The starting design is a 121-residue nanobody that sits against a largely helical patch of its target, a bacterial carrier domain-containing protein.

Target sequence: MIDKNAVKEQIATFLKQPVSRLQDDTSLTSLVVESFILVEMIIDLQDAFGLRLVQEDMKDVKTVGDLTKLFVSRAGAAS

Starting nanobody: QVQLVESGGGLVQAGGSLRLSCAASGYFSSIQIAGWFRQAPGKEREGVAAMDMGSGISLYADSVKGRFTISRDKGKNTVYLQMDSLKPEDTATYYCAARVRVGYGVFETHWGQGTQVTVSS

Numbering runs sequentially along each chain rather than by an antibody scheme. Every structure and every effect on binding here comes from computation, with no laboratory test.

The binder's Ile33, in CDR1, lies across target Phe36, Val39, Glu40 and Ile43. From CDR2, Ala50 and Leu59 also meet target Val39, Asp52 meets target Ile43, and Ile57 reaches target loop residues Leu53 and Val54. Arg99, in CDR3, leans on target Phe36 and forms a salt bridge with target Glu40.

Each variant mutates the parent, the best binder so far, and is compared with it.

Problem. Following S58T in CDR2, how does the binder compare with its parent?

Solution. It is predicted to bind worse. The backbone of binder Ser58 hydrogen-bonds to target Gln55, whereas the variant cannot be placed reliably. Threonine's branching may disturb that backbone geometry.

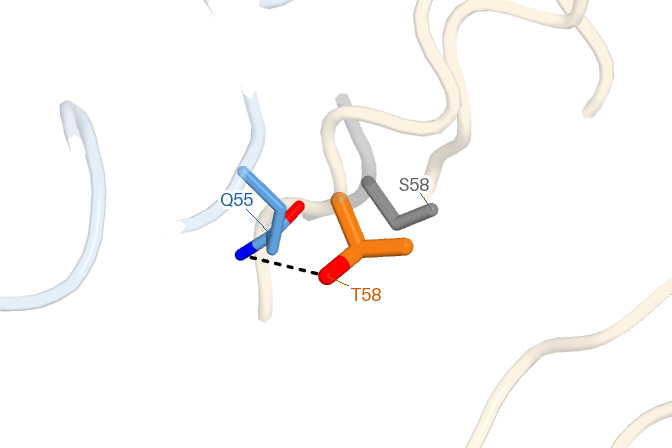
S58T near target Gln55, with the old side chain gray, the new one orange and target residues blue. Dashes in these pictures mark polar contacts in a single prediction; only those that persist from model to model count as bonds in the text.

Problem. Should R99K in CDR3 be avoided?

Solution. No, it greatly boosts predicted binding and joins the parent. Lysine keeps both the contact with target Phe36 and the salt bridge to target Glu40. The unchanged partners leave the gain unexplained, though the slimmer charged tip may fit better.

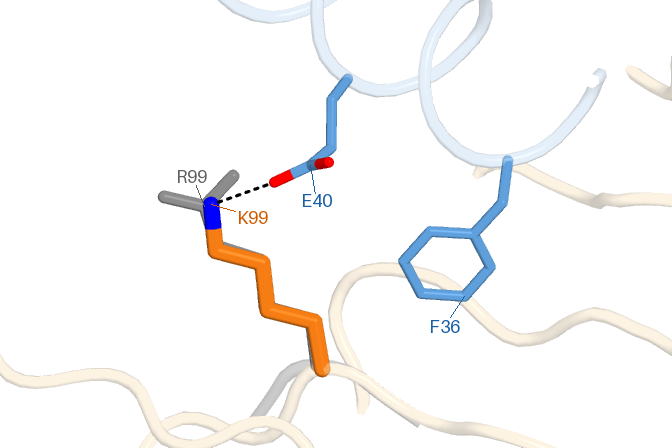
R99K with target Phe36 and Glu40.

Problem. Indicate whether L59E in CDR2 raises, lowers or preserves binding.

Solution. It lowers predicted binding. Glutamate touches target Leu38 and Val39 as leucine does, and contacts appear elsewhere, including binder Ile57 with target Ile42. The cost of a charge beside hydrophobic residues may outweigh these additions.

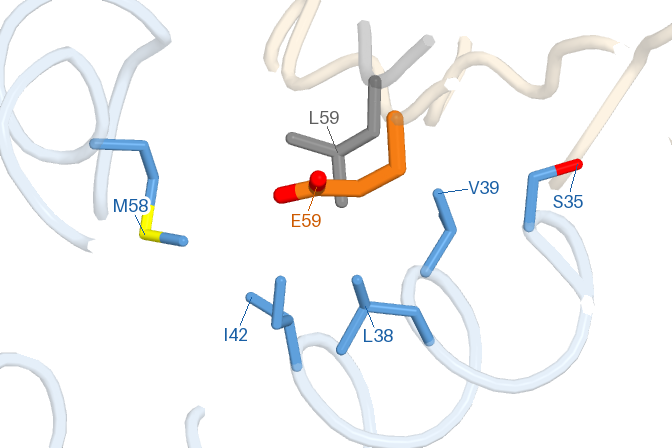
L59E with target Ser35, Leu38, Val39, Ile42 and Met58.

Problem. Is binding enhanced by T109V in CDR3?

Solution. No, the prediction is essentially unaltered, and the parent stays. Neither of these similarly sized side chains holds a steady target contact. Binder Phe37 loses touch with target Glu34 at no evident cost.

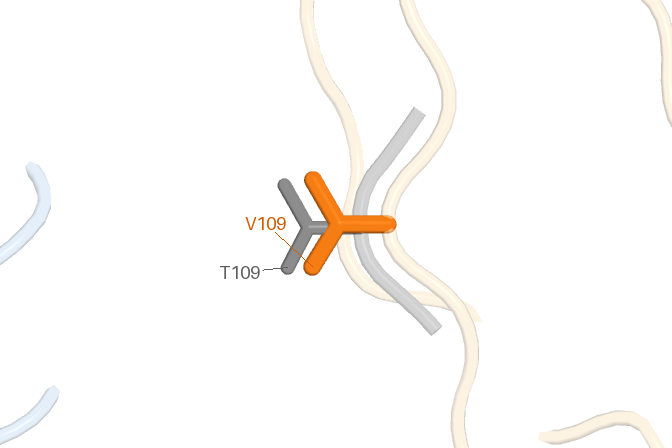
T109V, with no target residue near enough to draw.

Problem. Choose one label for G35S in CDR1: beneficial, detrimental or neutral.

Solution. Strongly detrimental, by prediction. Binder Gly35 just grazes target Phe36, and with serine no dependable binding arrangement emerges. Glycine probably leaves room that the aromatic ring needs.

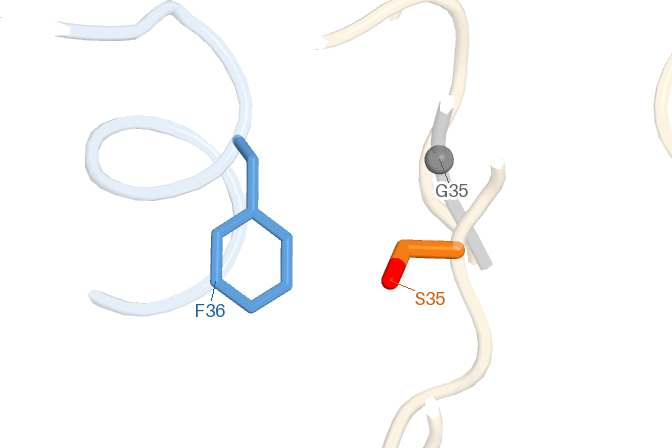
G35S with target Phe36.

Problem. Following M51V and L59E, both in CDR2, how does the binder compare?

Solution. It is predicted to bind worse. Binder position 51 only brushes target Val39, before and after. Glu59 adds target Ser35 to its neighbors, while binder Ala50 loses target Val39. The outcome resembles L59E alone, so valine offers no evident rescue.

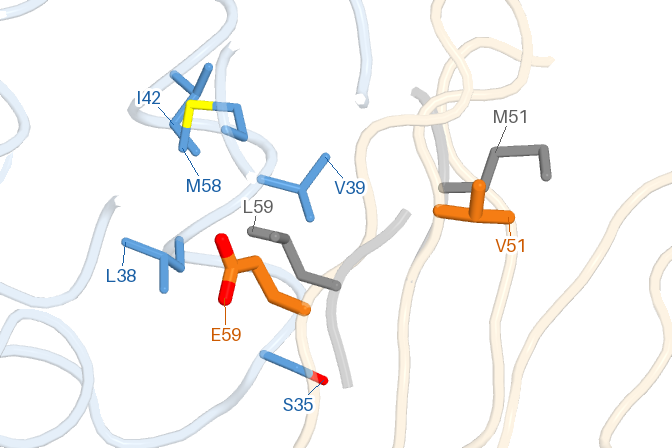
L59E and M51V with target Ser35, Leu38, Val39, Ile42 and Met58.

Problem. Should the combination of S29D and S30N in CDR1 with G54R and L59E in CDR2 be avoided?

Solution. No, it boosts predicted binding, and all four mutations carry forward. Binder positions 29 and 30 have no steady target contact either way. Arg54 comes near target Arg52, normally an unfavorable pairing of like charges. Glu59 now reaches target Ser35 and Ile42 as well as Leu38 and Val39. Since L59E alone is unfavorable, its partners evidently matter, but none can be singled out.

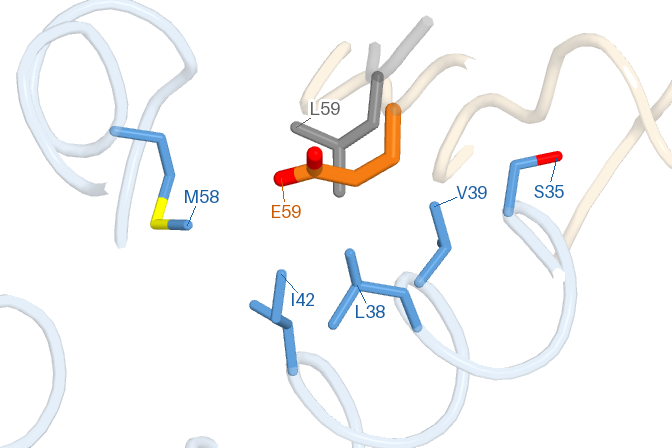
L59E with target Ser35, Leu38, Val39, Ile42 and Met58.

Problem. Indicate whether D29S with M51V raises, lowers or preserves binding.

Solution. It sharply lowers predicted binding. Binder position 29 still lacks a steady contact, and position 51 still skims target Val39. The contacts do not explain the drop, and neither mutation can be blamed alone.

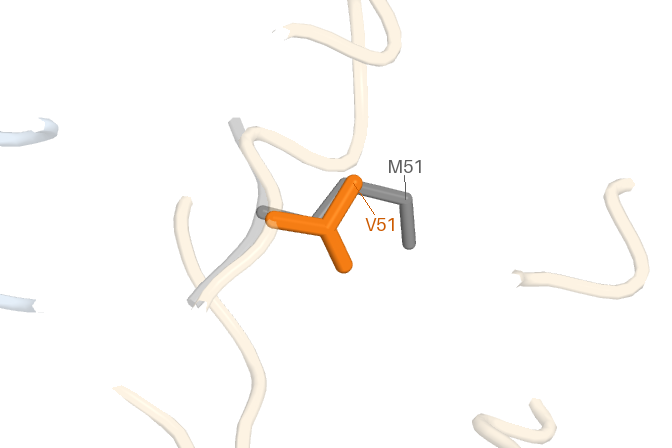
M51V, with no target residue near enough to draw.

Problem. Is binding enhanced by A34M in CDR1 with G56T in CDR2?

Solution. No, predicted binding is greatly diminished. Before and after, binder position 34 has only marginal contact with target Phe36, as does position 56 with target Gln55. Binder Ala97 even gains a contact with target Phe36. Added bulk may strain the binder's loops, but the contacts give no explanation.

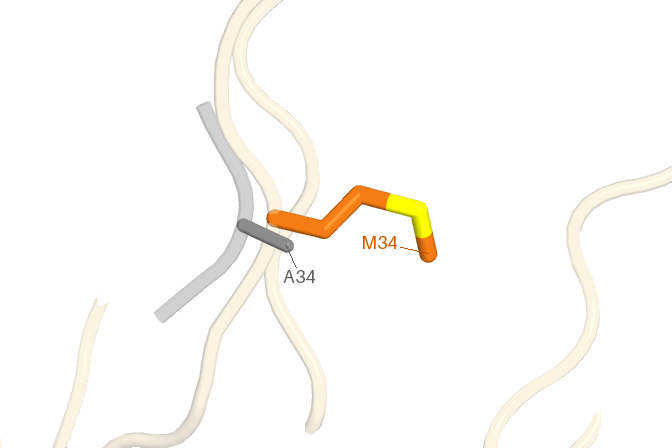
A34M, with no target residue near enough to draw.

Problem. Choose one label for G35S in the current parent: beneficial, detrimental or neutral.

Solution. Strongly detrimental again, as computed. Glycine's light touch on target Phe36 gives way to an uncertain placement of the binder. The same result in two parents supports the idea that space here is tight.

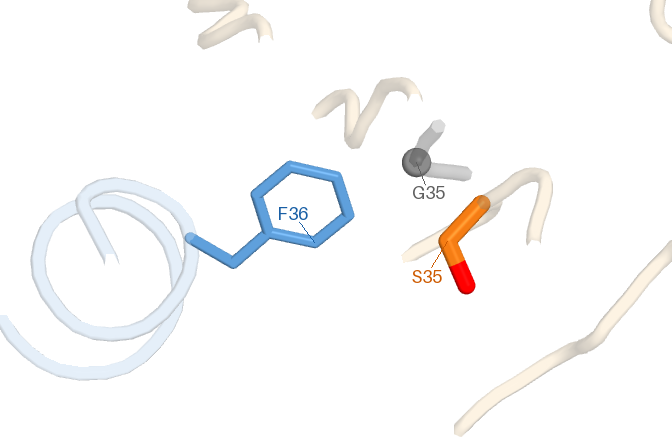
G35S with target Phe36.

Problem. Following G35H in CDR1 and D52T in CDR2, how does the binder compare?

Solution. It is predicted to bind far worse. In the parent, Gly35 borders target Phe36 and Asp52 rests against target Ile43, but the variant has no trustworthy docking position. Crowding by histidine would fit the serine results, although D52T may contribute.

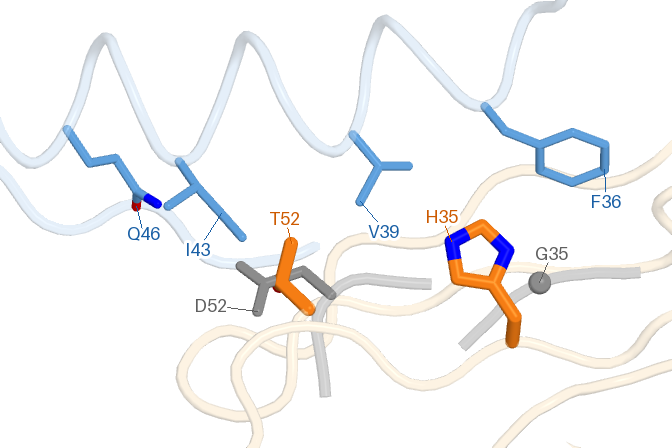
D52T and G35H with target Phe36, Val39, Ile43 and Gln46.

Problem. Should T109L be avoided?

Solution. Not necessarily, since it is predicted to be neutral, and the parent stays. Leucine reaches target Phe36, where threonine has no steady contact. That hydrophobic touch alone is apparently too little to matter.

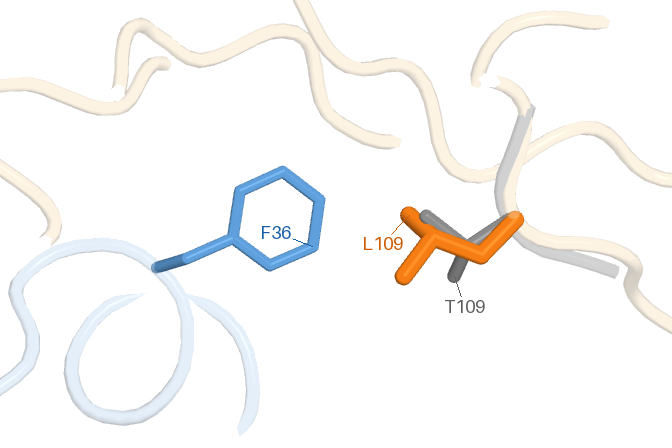
T109L with target Phe36.

Problem. Indicate whether I33Y in CDR1, together with M51Q, D52R and S55F in CDR2, raises, lowers or preserves binding.

Solution. It lowers predicted binding drastically, leaving the binder's position unresolved. The parent's Ile33 spans target Phe36, Val39, Glu40 and Ile43, and its Asp52 also meets target Ile43. Its Met51 and Ser55 only graze the target. Larger residues at 33 and 52 could crowd the helix, but four simultaneous mutations obscure the cause.

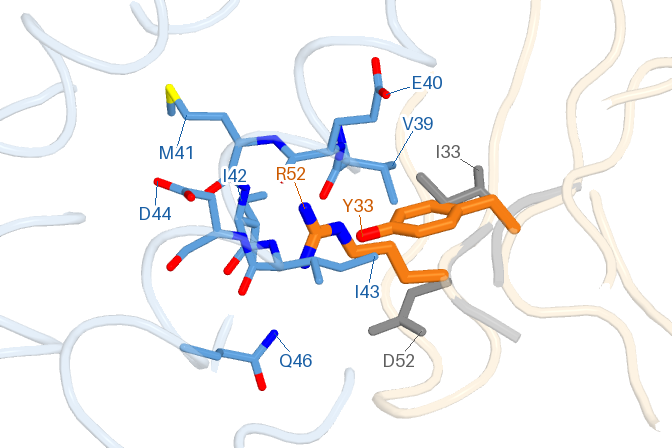
I33Y and D52R, laid onto the parent's pose, with target Val39, Glu40, Ile43 and their neighbors.

Problem. Is binding enhanced by M51V with T109Y?

Solution. Yes, predicted binding is enhanced, and both mutations carry forward. Val51, like methionine, only skims target Val39. Unlike threonine, Tyr109 lies against target Phe36 and Glu40 and hydrogen-bonds to the latter. Binder Arg54 also gains a hydrogen bond to the backbone of target Leu53. A ring with a hydroxyl suits this aromatic and acidic spot, making tyrosine the plausible contributor, though it is never tested alone.

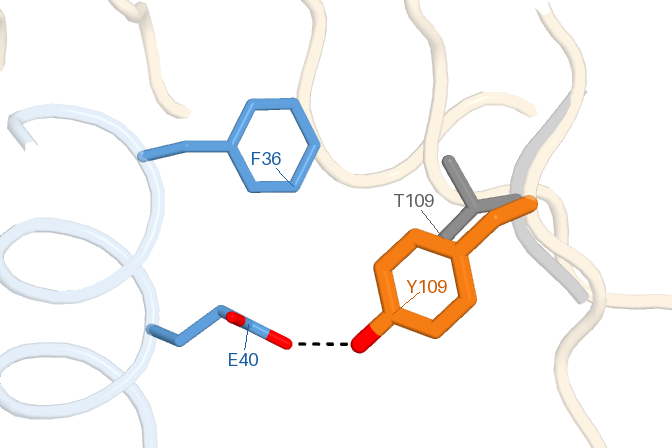
T109Y with target Phe36 and Glu40.

Problem. Choose one label for E59L with Y109V: beneficial, detrimental or neutral.

Solution. Detrimental, by prediction. Leu59 keeps target Leu38 and Val39 but gives up Ser35 and Ile42, while Val109 loses all of tyrosine's steady contacts. Binder Arg54 loses its bond to target Leu53, and binder Ile57 leaves target Ile42. Either mutation could account for the drop.

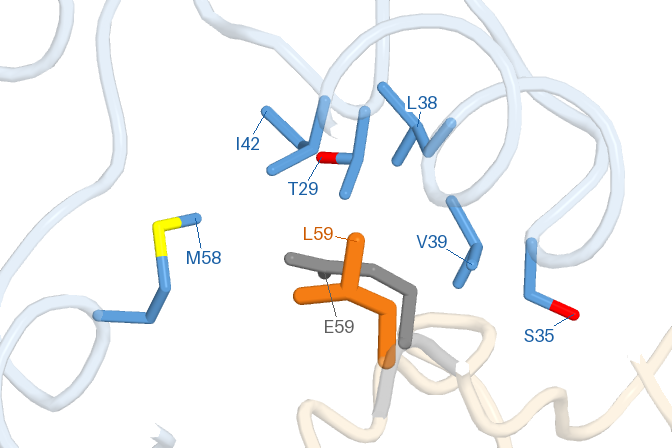
E59L with target Thr29, Ser35, Leu38, Val39, Ile42 and Met58.

Problem. Following V51M, E59L, Y104P and Y109I, how does the binder compare?

Solution. It is predicted to bind worse. Binder position 51 stays marginal, and 104, in CDR3, has no steady contact either way. Ile109 retains target Phe36 but loses Glu40, and the losses at binder positions 54, 57 and 59 recur. New contacts from binder Ser58 to target Gln55 and binder Asp62 to target Thr29 apparently do not compensate.

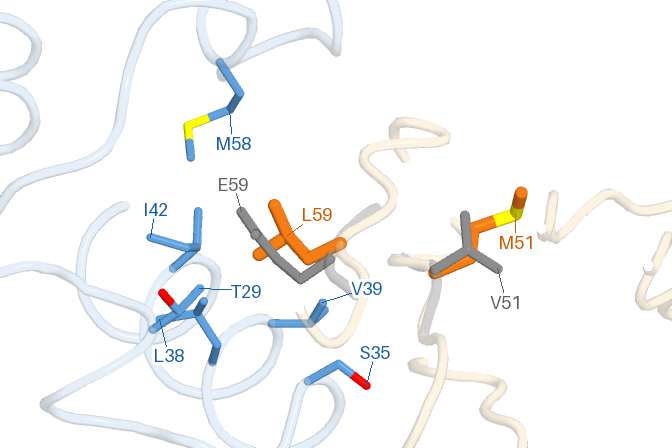
E59L and V51M with target Thr29, Ser35, Leu38, Val39, Ile42 and Met58.

Problem. Should A34V in CDR1 be avoided?

Solution. Not necessarily, as predicted binding is about the same, and the parent stays. Valine, like alanine, makes only glancing contact with target Phe36, so modest extra bulk seems tolerated.

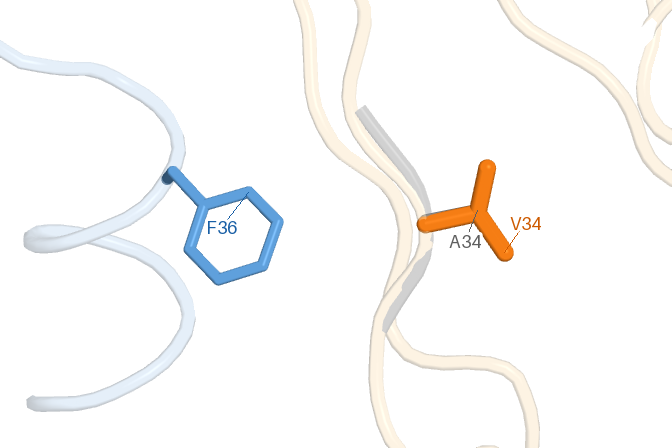
A34V with target Phe36.

The best design carries S29D, S30N, M51V, G54R, L59E, R99K and T109Y. It has a confidently modelled interface and is predicted to bind far better than the start.

Final sequence: QVQLVESGGGLVQAGGSLRLSCAASGYFDNIQIAGWFRQAPGKEREGVAAVDMRSGISEYADSVKGRFTISRDKGKNTVYLQMDSLKPEDTATYYCAAKVRVGYGVFEYHWGQGTQVTVSS

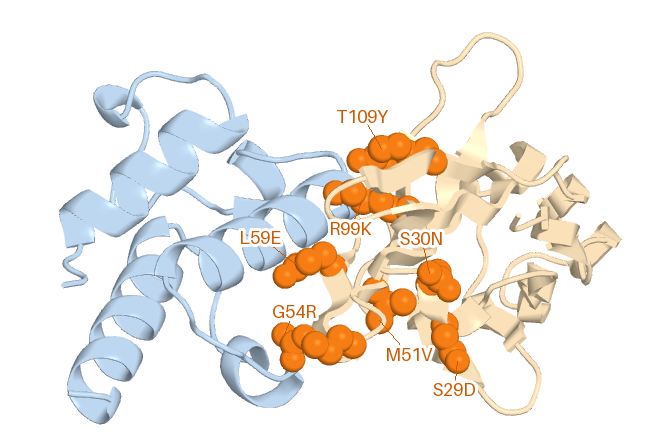
The final complex, with the target pale blue, the binder pale orange and side chains that differ from the start as orange spheres.

Against this target, the predictions favor covering Phe36, Val39, Ile42 and Ile43 with compact hydrophobic side chains such as the binder's Ile33, Ala50 and Ile57, with its Phe37 also against Phe36. Target Glu40 is best served by lysine at binder position 99 and, probably, a hydrogen-bonding tyrosine at 109, where valine and leucine bring no gain. Around the edge, binder Arg54 hydrogen-bonds to target Gln46 and Leu53, binder Asp62 to target Thr29, and the framework backbone to target Glu34 and Ser35. Glutamate at binder position 59 is favored only alongside the changes at 29, 30 and 54.

The predictions also favor keeping the binder's Gly35 and Ser58, and caution against enlarging positions 33 and 52, although those are only changed in combination. Above all, avoid any side chain at binder position 35, beside the target's Phe36 ring.